A tyrosine on a loop of the target, a DUF1573 domain-containing protein from a Saprospiraceae bacterium, lay between the heavy and light chains of the starting antibody Fv. The site also took in the rest of that loop and a neighbouring patch of strands. All structures and outcomes described here were computed, and no affinity was measured.

Target sequence: MKNLRSLYLFRLLGLVLIAGTFSTGCISAQQTTSGNPASGDVLQFEYTHVSFGPVVKGQTRDTVYHFTNISNEPVQIDLVSACDCTTYTYPEEPIPPGGKGTLAVTFDSSSKEENETLTVDIILKNVNPATGYAYVYQVSYDFDLKLK

Starting Fv: VH: EVQLQESGPSLVKPSQTLSLTCSVTGDSGSLPVFSWIRKFPGNKLEYMGYIYDSGNTYYHPSLKSRISITRDTSKNQYYLQLNSVTTEDTATYYCASRQLIVWGAGTTVTVSS VL: DIVLTQSPATLSVTPGDSVSLSCRASQSVNSLLHWYQQKSHESPRLLIKYAKFLESGIPSRFSGSGSGTDFTLSINSVETEDFGMYFCQQVGEQPLTFGGGTKLEIK

Here is the predicted structure of the unmutated complex.
Amino acid sequence: MKNLRSLYLFRLLGLVLIAGTFSTGCISAQQTTSGNPASGDVLQFEYTHVSFGPVVKGQTRDTVYHFTNISNEPVQIDLVSACDCTTYTYPEEPIPPGGKGTLAVTFDSSSKEENETLTVDIILKNVNPATGYAYVYQVSYDFDLKLK
Amino acid sequence: EVQLQESGPSLVKPSQTLSLTCSVTGDSGSLPVFSWIRKFPGNKLEYMGYIYDSGNTYYHPSLKSRISITRDTSKNQYYLQLNSVTTEDTATYYCASRQLIVWGAGTTVTVSS
Amino acid sequence: DIVLTQSPATLSVTPGDSVSLSCRASQSVNSLLHWYQQKSHESPRLLIKYAKFLESGIPSRFSGSGSGTDFTLSINSVETEDFGMYFCQQVGEQPLTFGGGTKLEIK
């Protein structure tokens, strides 16, 4: 991990795996493209994907996505969109510049019949000047469903 | 609540400049993005572009060479200019704010000799 | 440009019927799709944002579903004030584009 210069690179880390290996989510580098955050981004996630591995149908899994407000203005989440199998909590108050926040997610496998990758859309109140619409960020998870 | 009203000519000759004004009333002062949309005969909608709170603009690529969206914040007005119009620019023109939640009533512009 | 194809072009129904209107995108827009209604001589009105979220003030008989490329607007028990044009719009990628519309008319 040697990016000595100022970096214009952010690294996203998969934290879930690390709990089992005793190194904190060192790296499963979930890279965004190119070494800099996209121009105009206001949130930066430590990682955007979690693999739950084996899940017996009927079990639940929990995870947390971590993000930082990298803009110079307050950021506030408006809506979170996910399947009915996903419940979530997120900070309702604005996050100040440089502040951190979390999206806590619970997956309920009871309705699932096959392996899937599921997405969670995070829609901000903040308007993206590049589109004239709200900023939207996506995180995701997958699982290996065991029917027994 | 916020209300938008378009005004301008209903008839413009080919090759002229179409100029429209959107007047804003009931505004509490926080409309970060302001858009122009048009609807052609036959119900085809086109998102023409927007102006952001900072003054930055976006224009649809097909219009980029002839469109200008500007504002006068002291008058609470937003403007559309479309240069070198043809009969294909005949449409109903709308201004909209709050990510197309609030629309003006629309103004129909016919481009004809 | 992302093309949105709406079907059917015209849907003739009797008040009280339940209907579904389709919007299909030429590539994935995730959940970034909105639905508008436009009645004769009125401006468009936002009904559904981000595929499934009902806009404030819109009757609960309207609902939206879908993600990716296939989206549906459903009206449970059509009322006489519901007749008019319905448009989908993608907001995932510039240029922002609209579908060609579905006309909901009285049978």

Numbering is sequential along each chain. Binder residues are marked heavy or light, and unmarked residues belong to the target. Initially, the loop tyrosine, Y133, met heavy Q99 and light Q89, V91 and L96. Heavy CDR-H2 faced the loop from V127 to G132, while light CDR-L1 and CDR-L2 faced the strands. Each design was made from the baseline, the best sequence up to that point, and compared with it.

With heavy Y50I/Y52F, the predicted interaction with the target suffered greatly. Heavy Y50 had packed on T131 and G132 and hydrogen-bonded to the backbone from P129 to G132, whereas isoleucine only grazed G132. Phenylalanine at heavy 52 still packed on P129 but lost the bond to the V127 backbone, and the pose shifted. Both edits removed hydroxyls that probably suited the loop's exposed peptide groups.

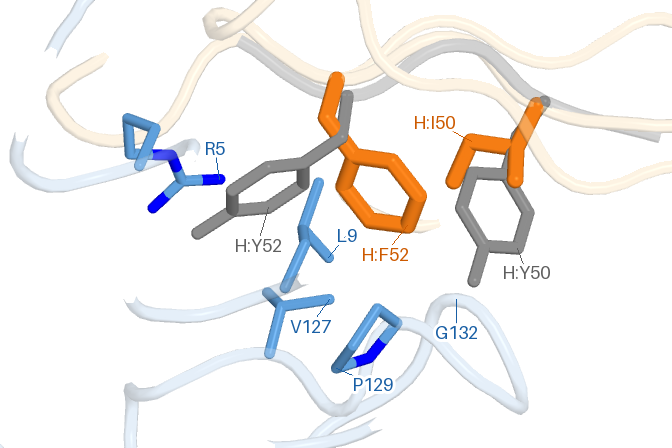
Heavy Y50I/Y52F near target V127, P129 and G132, with the old binder laid onto the new pose, old side chains in gray, new ones in orange and target residues in blue. Dashes in these pictures mark polar contacts in a single prediction; a bond that most other predictions lack is treated as absent in the text.

The heavy Y52N and light F53A variant was predicted to bind the target worse. The asparagine bonded to the P129 backbone, replacing the tyrosine's contacts with V127 and P129. The alanine scarcely reached L79, where light F53 had covered L79 and S81. In the shifted pose, heavy Y50 lost much of its hydrogen bonding to the loop, and a new salt bridge between light K49 and D78 apparently could not compensate.

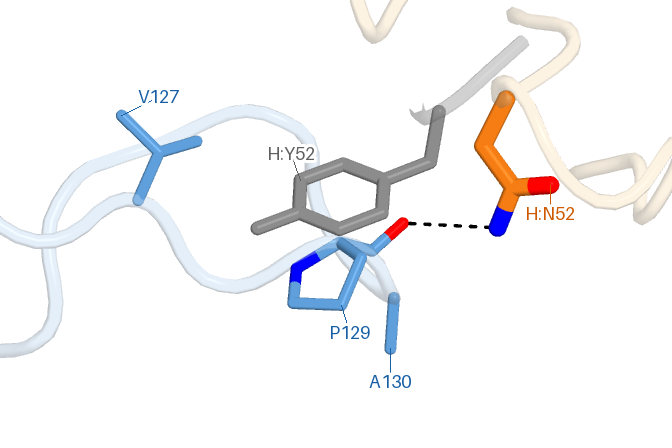
Heavy Y52N beside target V127, P129 and A130.

The binder with light Y50H/K52L was expected to bind far less avidly than the baseline. Light Y50 had rested on L79 and I123, and light K52 had packed on S81 and bonded to the A82 backbone. The variant could not be placed reliably, so its contacts are unknown. A more polar ring may suit that aliphatic patch poorly, and a leucine side chain cannot hydrogen-bond.

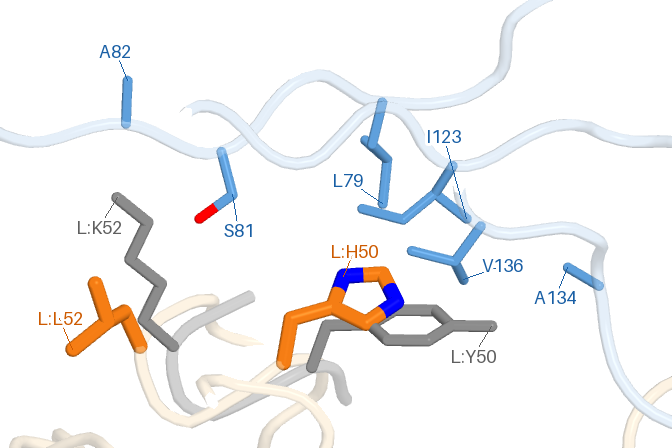
Light Y50H/K52L laid onto the earlier design's pose, near target L79, S81, A82 and I123.

For light Y50F/V91A, the computed strength of binding shrank. The phenylalanine still packed on L79 and I123, and the alanine on Y133. As the pose moved, Y133 even gained packing from light H34 and a hydrogen bond from the heavy Q99 backbone. These contacts did not explain the decline, although alanine may fill the space beside Y133 less well than valine.

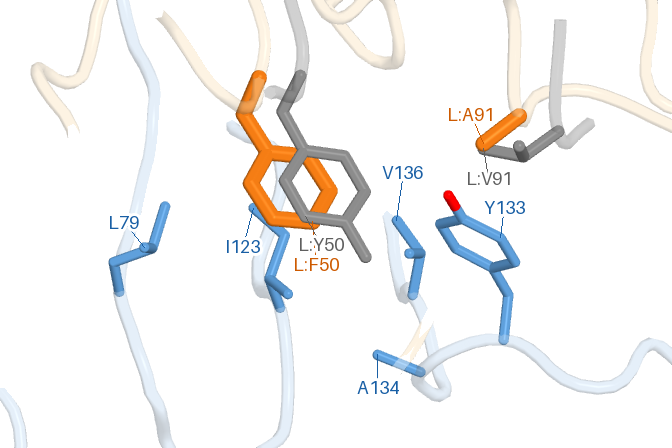
Light Y50F/V91A with target L79, I123 and Y133.

With heavy Y50H/Q99V, the modelled interaction suffered severely. The histidine kept the packing on T131 and G132 but bonded only to the P129 backbone. The valine stayed against Y133 without the glutamine's bond to the A134 backbone, and light Q94 lost its bond to the T131 backbone. Retained packing thus seemed a poor substitute for polar contacts along this loop.

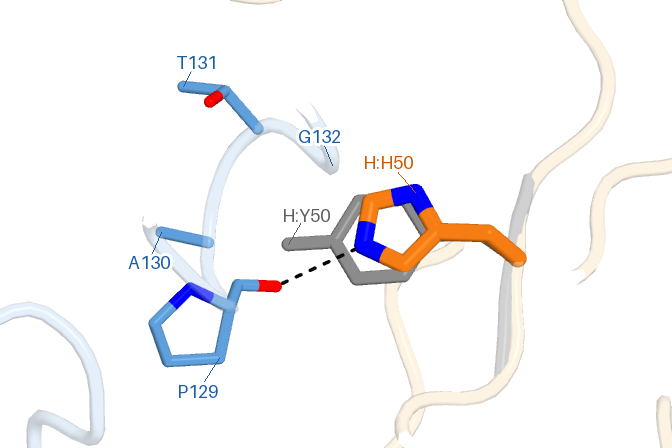
Heavy Y50H at target P129 to G132, with the old binder laid onto the new pose.

The light K49Y/F53W variant was predicted to bind much worse. Framework position light 49 remained at the fringe of L79, and the tryptophan covered L79 and S81 as the phenylalanine had. The pose shifted, bringing light H34 onto Y133 and light Y50 onto V136, while light Q94 switched its bond from the T131 backbone to that of A130. The added aromatic bulk may have displaced the Fv, but the contacts gave no clear cause.

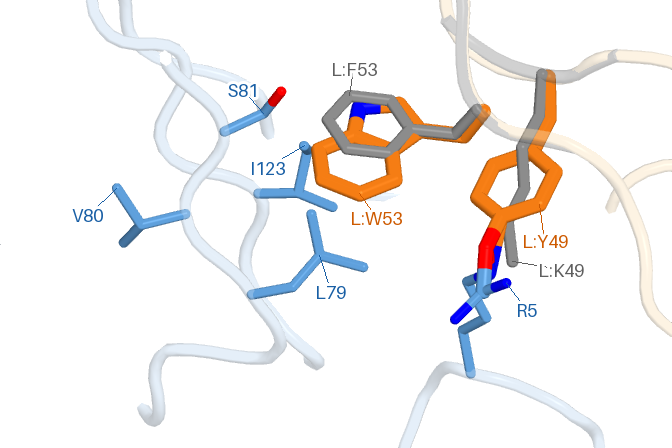
Light K49Y/F53W near target L79, V80 and S81, with the old binder laid onto the new pose.

The binder with heavy Y50P/Y52F was expected to bind less avidly than the baseline. The proline made no lasting contact in place of the tyrosine's network, and the phenylalanine moved from V127 and P129 to A130 and T131. The altered pose also broke the bonds from light Q89 to Y133 and from light Q94 to T131. Why the penalty was milder than for heavy Y50I/Y52F was unclear.

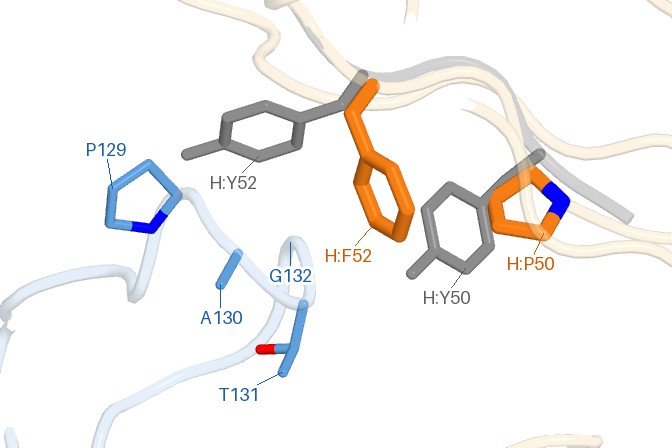
Heavy Y50P/Y52F at target P129 to G132, with the old binder laid onto the new pose.

For light S31F/Q94L, the predicted strength of binding grew. Light S31 had simply hydrogen-bonded to D121. The phenylalanine packed on S81, A82, C83 and D121, and bonded to D121 through its own backbone. The leucine gave up the bond to the T131 backbone and only brushed A130 and T131 in a shifted pose. The ring's broader coverage was the likelier source of the gain, though the edits were not separated. This design became the baseline.

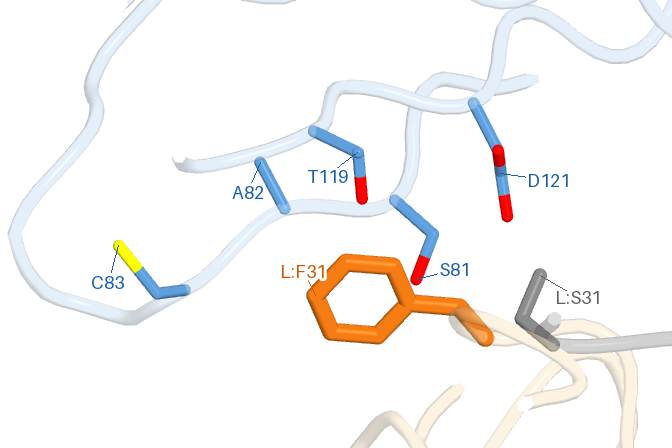
Light S31F with target S81, A82, C83 and D121.

With heavy P32Q/Y52E, the computed interaction suffered badly. In the baseline, both residues had packed on V127, and heavy Y52 had also covered P129 and bonded to the V127 backbone. No dependable pose emerged for the variant. Flexible polar side chains, one of them charged, were probably a poor match for these nonpolar loop residues.

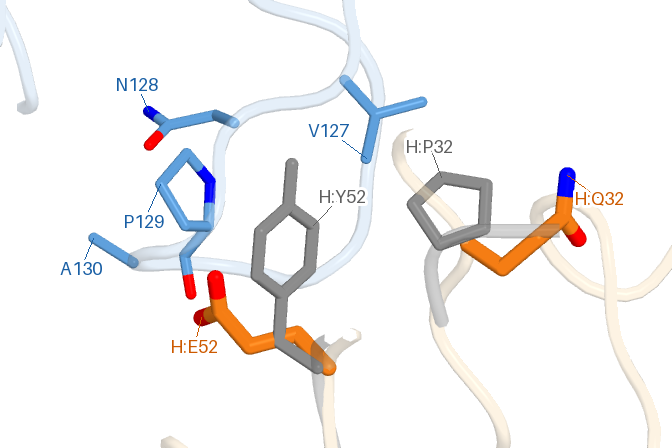
Heavy P32Q/Y52E laid onto the earlier design's pose, near target V127 and P129.

The light F31S/K49Y variant was predicted to bind far worse. The restored serine bonded to D121 but lacked the ring's packing on S81 to C83, and the tyrosine, like the lysine before it, hardly met L79. The pose changed, bringing light L94 against L13. The result fitted a useful role for light F31, but light K49Y had accompanied a steep decline before and might share the blame.

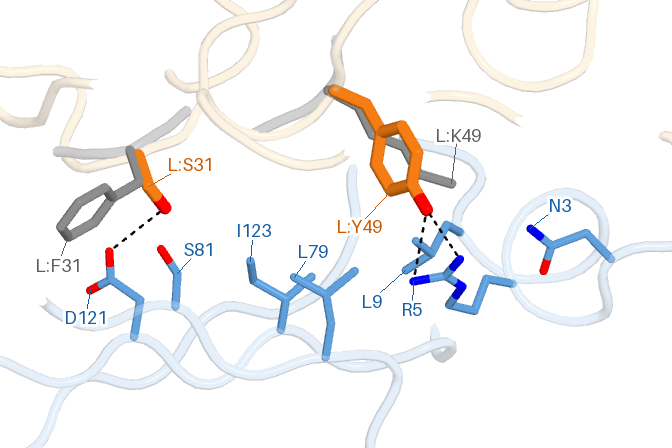
Light F31S/K49Y near target L79, S81 and D121, with the old binder laid onto the new pose.

The binder with heavy Y52S and light G92N was expected to bind less avidly than the baseline. The serine kept none of the tyrosine's contacts with V127 and P129. The asparagine, replacing a glycine that had no stable contact, came only to the edge of Q138. Uncovering the loop seemed the simpler explanation, although losing a glycine could also strain light CDR-L3.

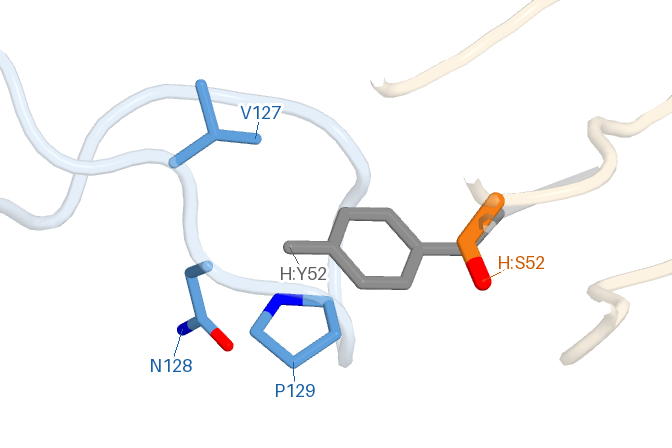
Heavy Y52S beside target V127, N128 and P129.

For light S28N/F53H, the modelled strength of binding increased. Light 28 stayed clear of the target with either side chain. Light F53 had packed on L79, V80 and S81, whereas the histidine kept the L79 packing and hydrogen-bonded to the V80 backbone and to S81. A compact ring with polar nitrogens plausibly suited a strand offering both a leucine and hydrogen-bonding partners. Both edits passed into the baseline.

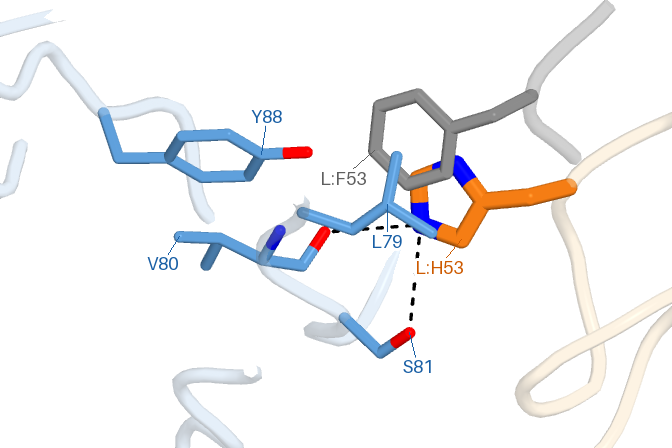
Light F53H with target L79, V80, S81 and Y88.

With heavy Q99V and light K52H, the predicted interaction suffered markedly. The valine again packed on Y133 without bonding to the A134 backbone. Light K52 had by then formed a salt bridge with D84 alongside its bond to the A82 backbone, and the shorter, mostly neutral histidine merely skimmed A82. Each edit removed polar contacts, so either could have caused the loss.

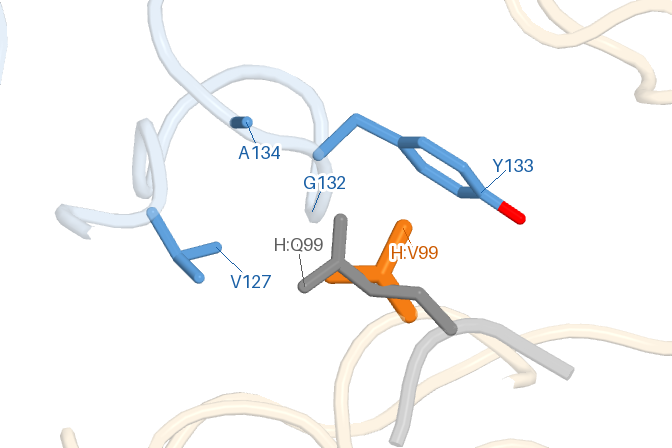
Heavy Q99V with target V127, G132, Y133 and A134.

The light L32I/K52V variant was computed to bind much worse. The isoleucine preserved the leucine's packing on V136 and also touched D121. The valine packed on S81 but forfeited the lysine's bond to the A82 backbone and its salt bridge with D84. Because light 32 kept its contact, the missing amine was the more likely cause, consistent with the earlier replacements of light K52.

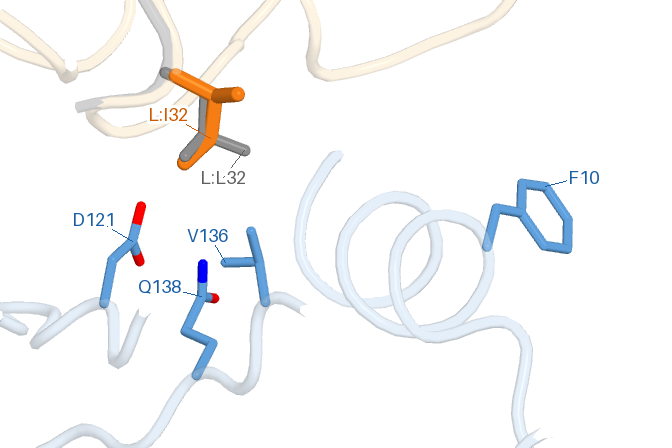
Light L32I with target D121, V136 and Q138.

The binder with heavy Y52H and light N30S was expected to bind more avidly than the baseline. Heavy Y52 by this stage packed only on P129, and the histidine did the same. The serine kept the asparagine's hydrogen bond to Q138 and added one to D121, while heavy Q99 gained packing on A134. A small hydroxyl bridging polar neighbours may explain the gain, though neither edit was tested alone. This design became the baseline.

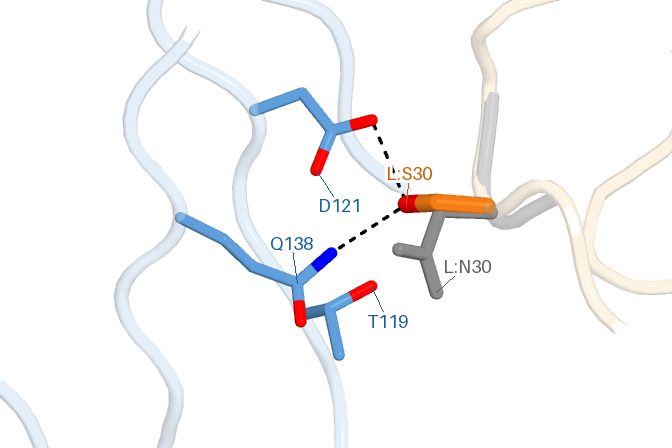
Light N30S with target T119, D121 and Q138, with the old binder laid onto the new pose.

For heavy Q99F and light F31L, the predicted strength of binding shrank sharply. The new phenylalanine spread over V127, G132, Y133 and A134 and bonded to Y133 through its backbone, but the glutamine's bond to the A134 backbone was gone. The leucine only grazed D121, abandoning the packing on S81 and A82 and the backbone bond to D121. Light H53 also lost its bond to V80. Broader packing on the loop apparently did not offset these losses.

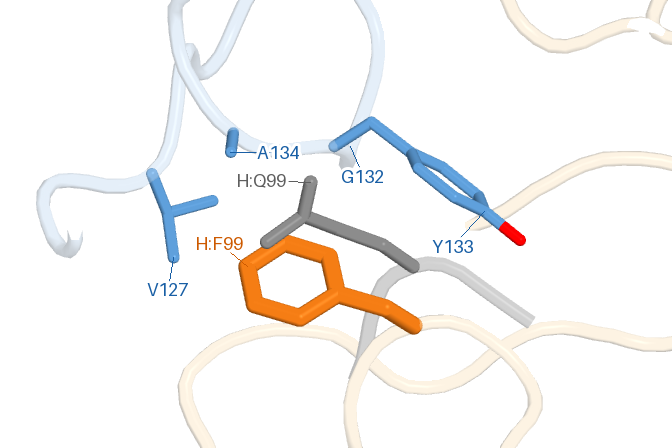
Heavy Q99F with target V127, G132, Y133 and A134.

With heavy T57I/Y58F, the modelled interaction was essentially unaffected. Neither CDR-H2 position contacted the target consistently before or after, which probably explains why removing their hydroxyls mattered little. The baseline was kept.

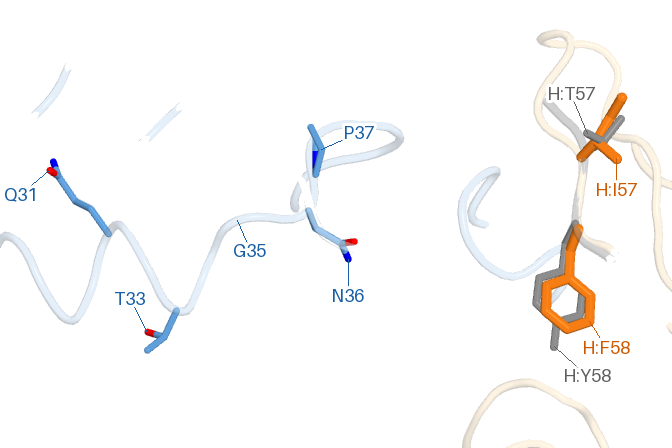
Heavy T57I/Y58F with target Q31, T33, G35, N36 and P37.

The best design overall carried heavy Y52H and light S28N/N30S/S31F/F53H/Q94L. It was predicted to bind far better than the starting Fv, with a confidently modelled interface.

Final Fv: VH: EVQLQESGPSLVKPSQTLSLTCSVTGDSGSLPVFSWIRKFPGNKLEYMGYIHDSGNTYYHPSLKSRISITRDTSKNQYYLQLNSVTTEDTATYYCASRQLIVWGAGTTVTVSS VL: DIVLTQSPATLSVTPGDSVSLSCRASQNVSFLLHWYQQKSHESPRLLIKYAKHLESGIPSRFSGSGSGTDFTLSINSVETEDFGMYFCQQVGELPLTFGGGTKLEIK

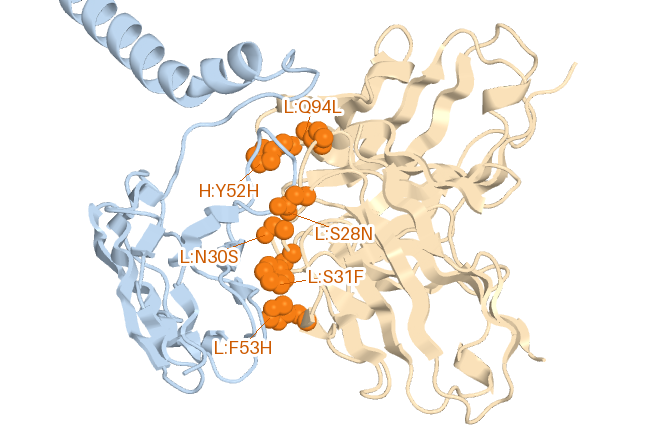
The whole final complex, with the target in pale blue, the binder in pale orange and side chains differing from the start as orange spheres.

Since edits came in pairs, the preferences at individual positions remain inferences. On the target loop, the predictions favored polar groups that reach the backbone, with tyrosine at heavy 50 for P129 to G132 and glutamine at heavy 99 for A134. They also favored nonpolar cover from heavy P32 on V127 and light V91 and L96 on Y133, and a ring such as histidine at heavy 52 on P129.

Around the strands, the predictions favored phenylalanine at light 31 over S81, A82 and D121, tyrosine at light 50 on L79 and I123, and leucine at light 32 on V136. The preferred polar partners were serine at light 30 for D121 and Q138, lysine at light 52 for A82 and D84, and histidine at light 53 for V80 and S81. The predictions argued against replacing heavy Y50, heavy Q99 or light K52, shrinking light F31, placing small polar or acidic residues at heavy 52, and adding aromatic bulk at light 49 and 53.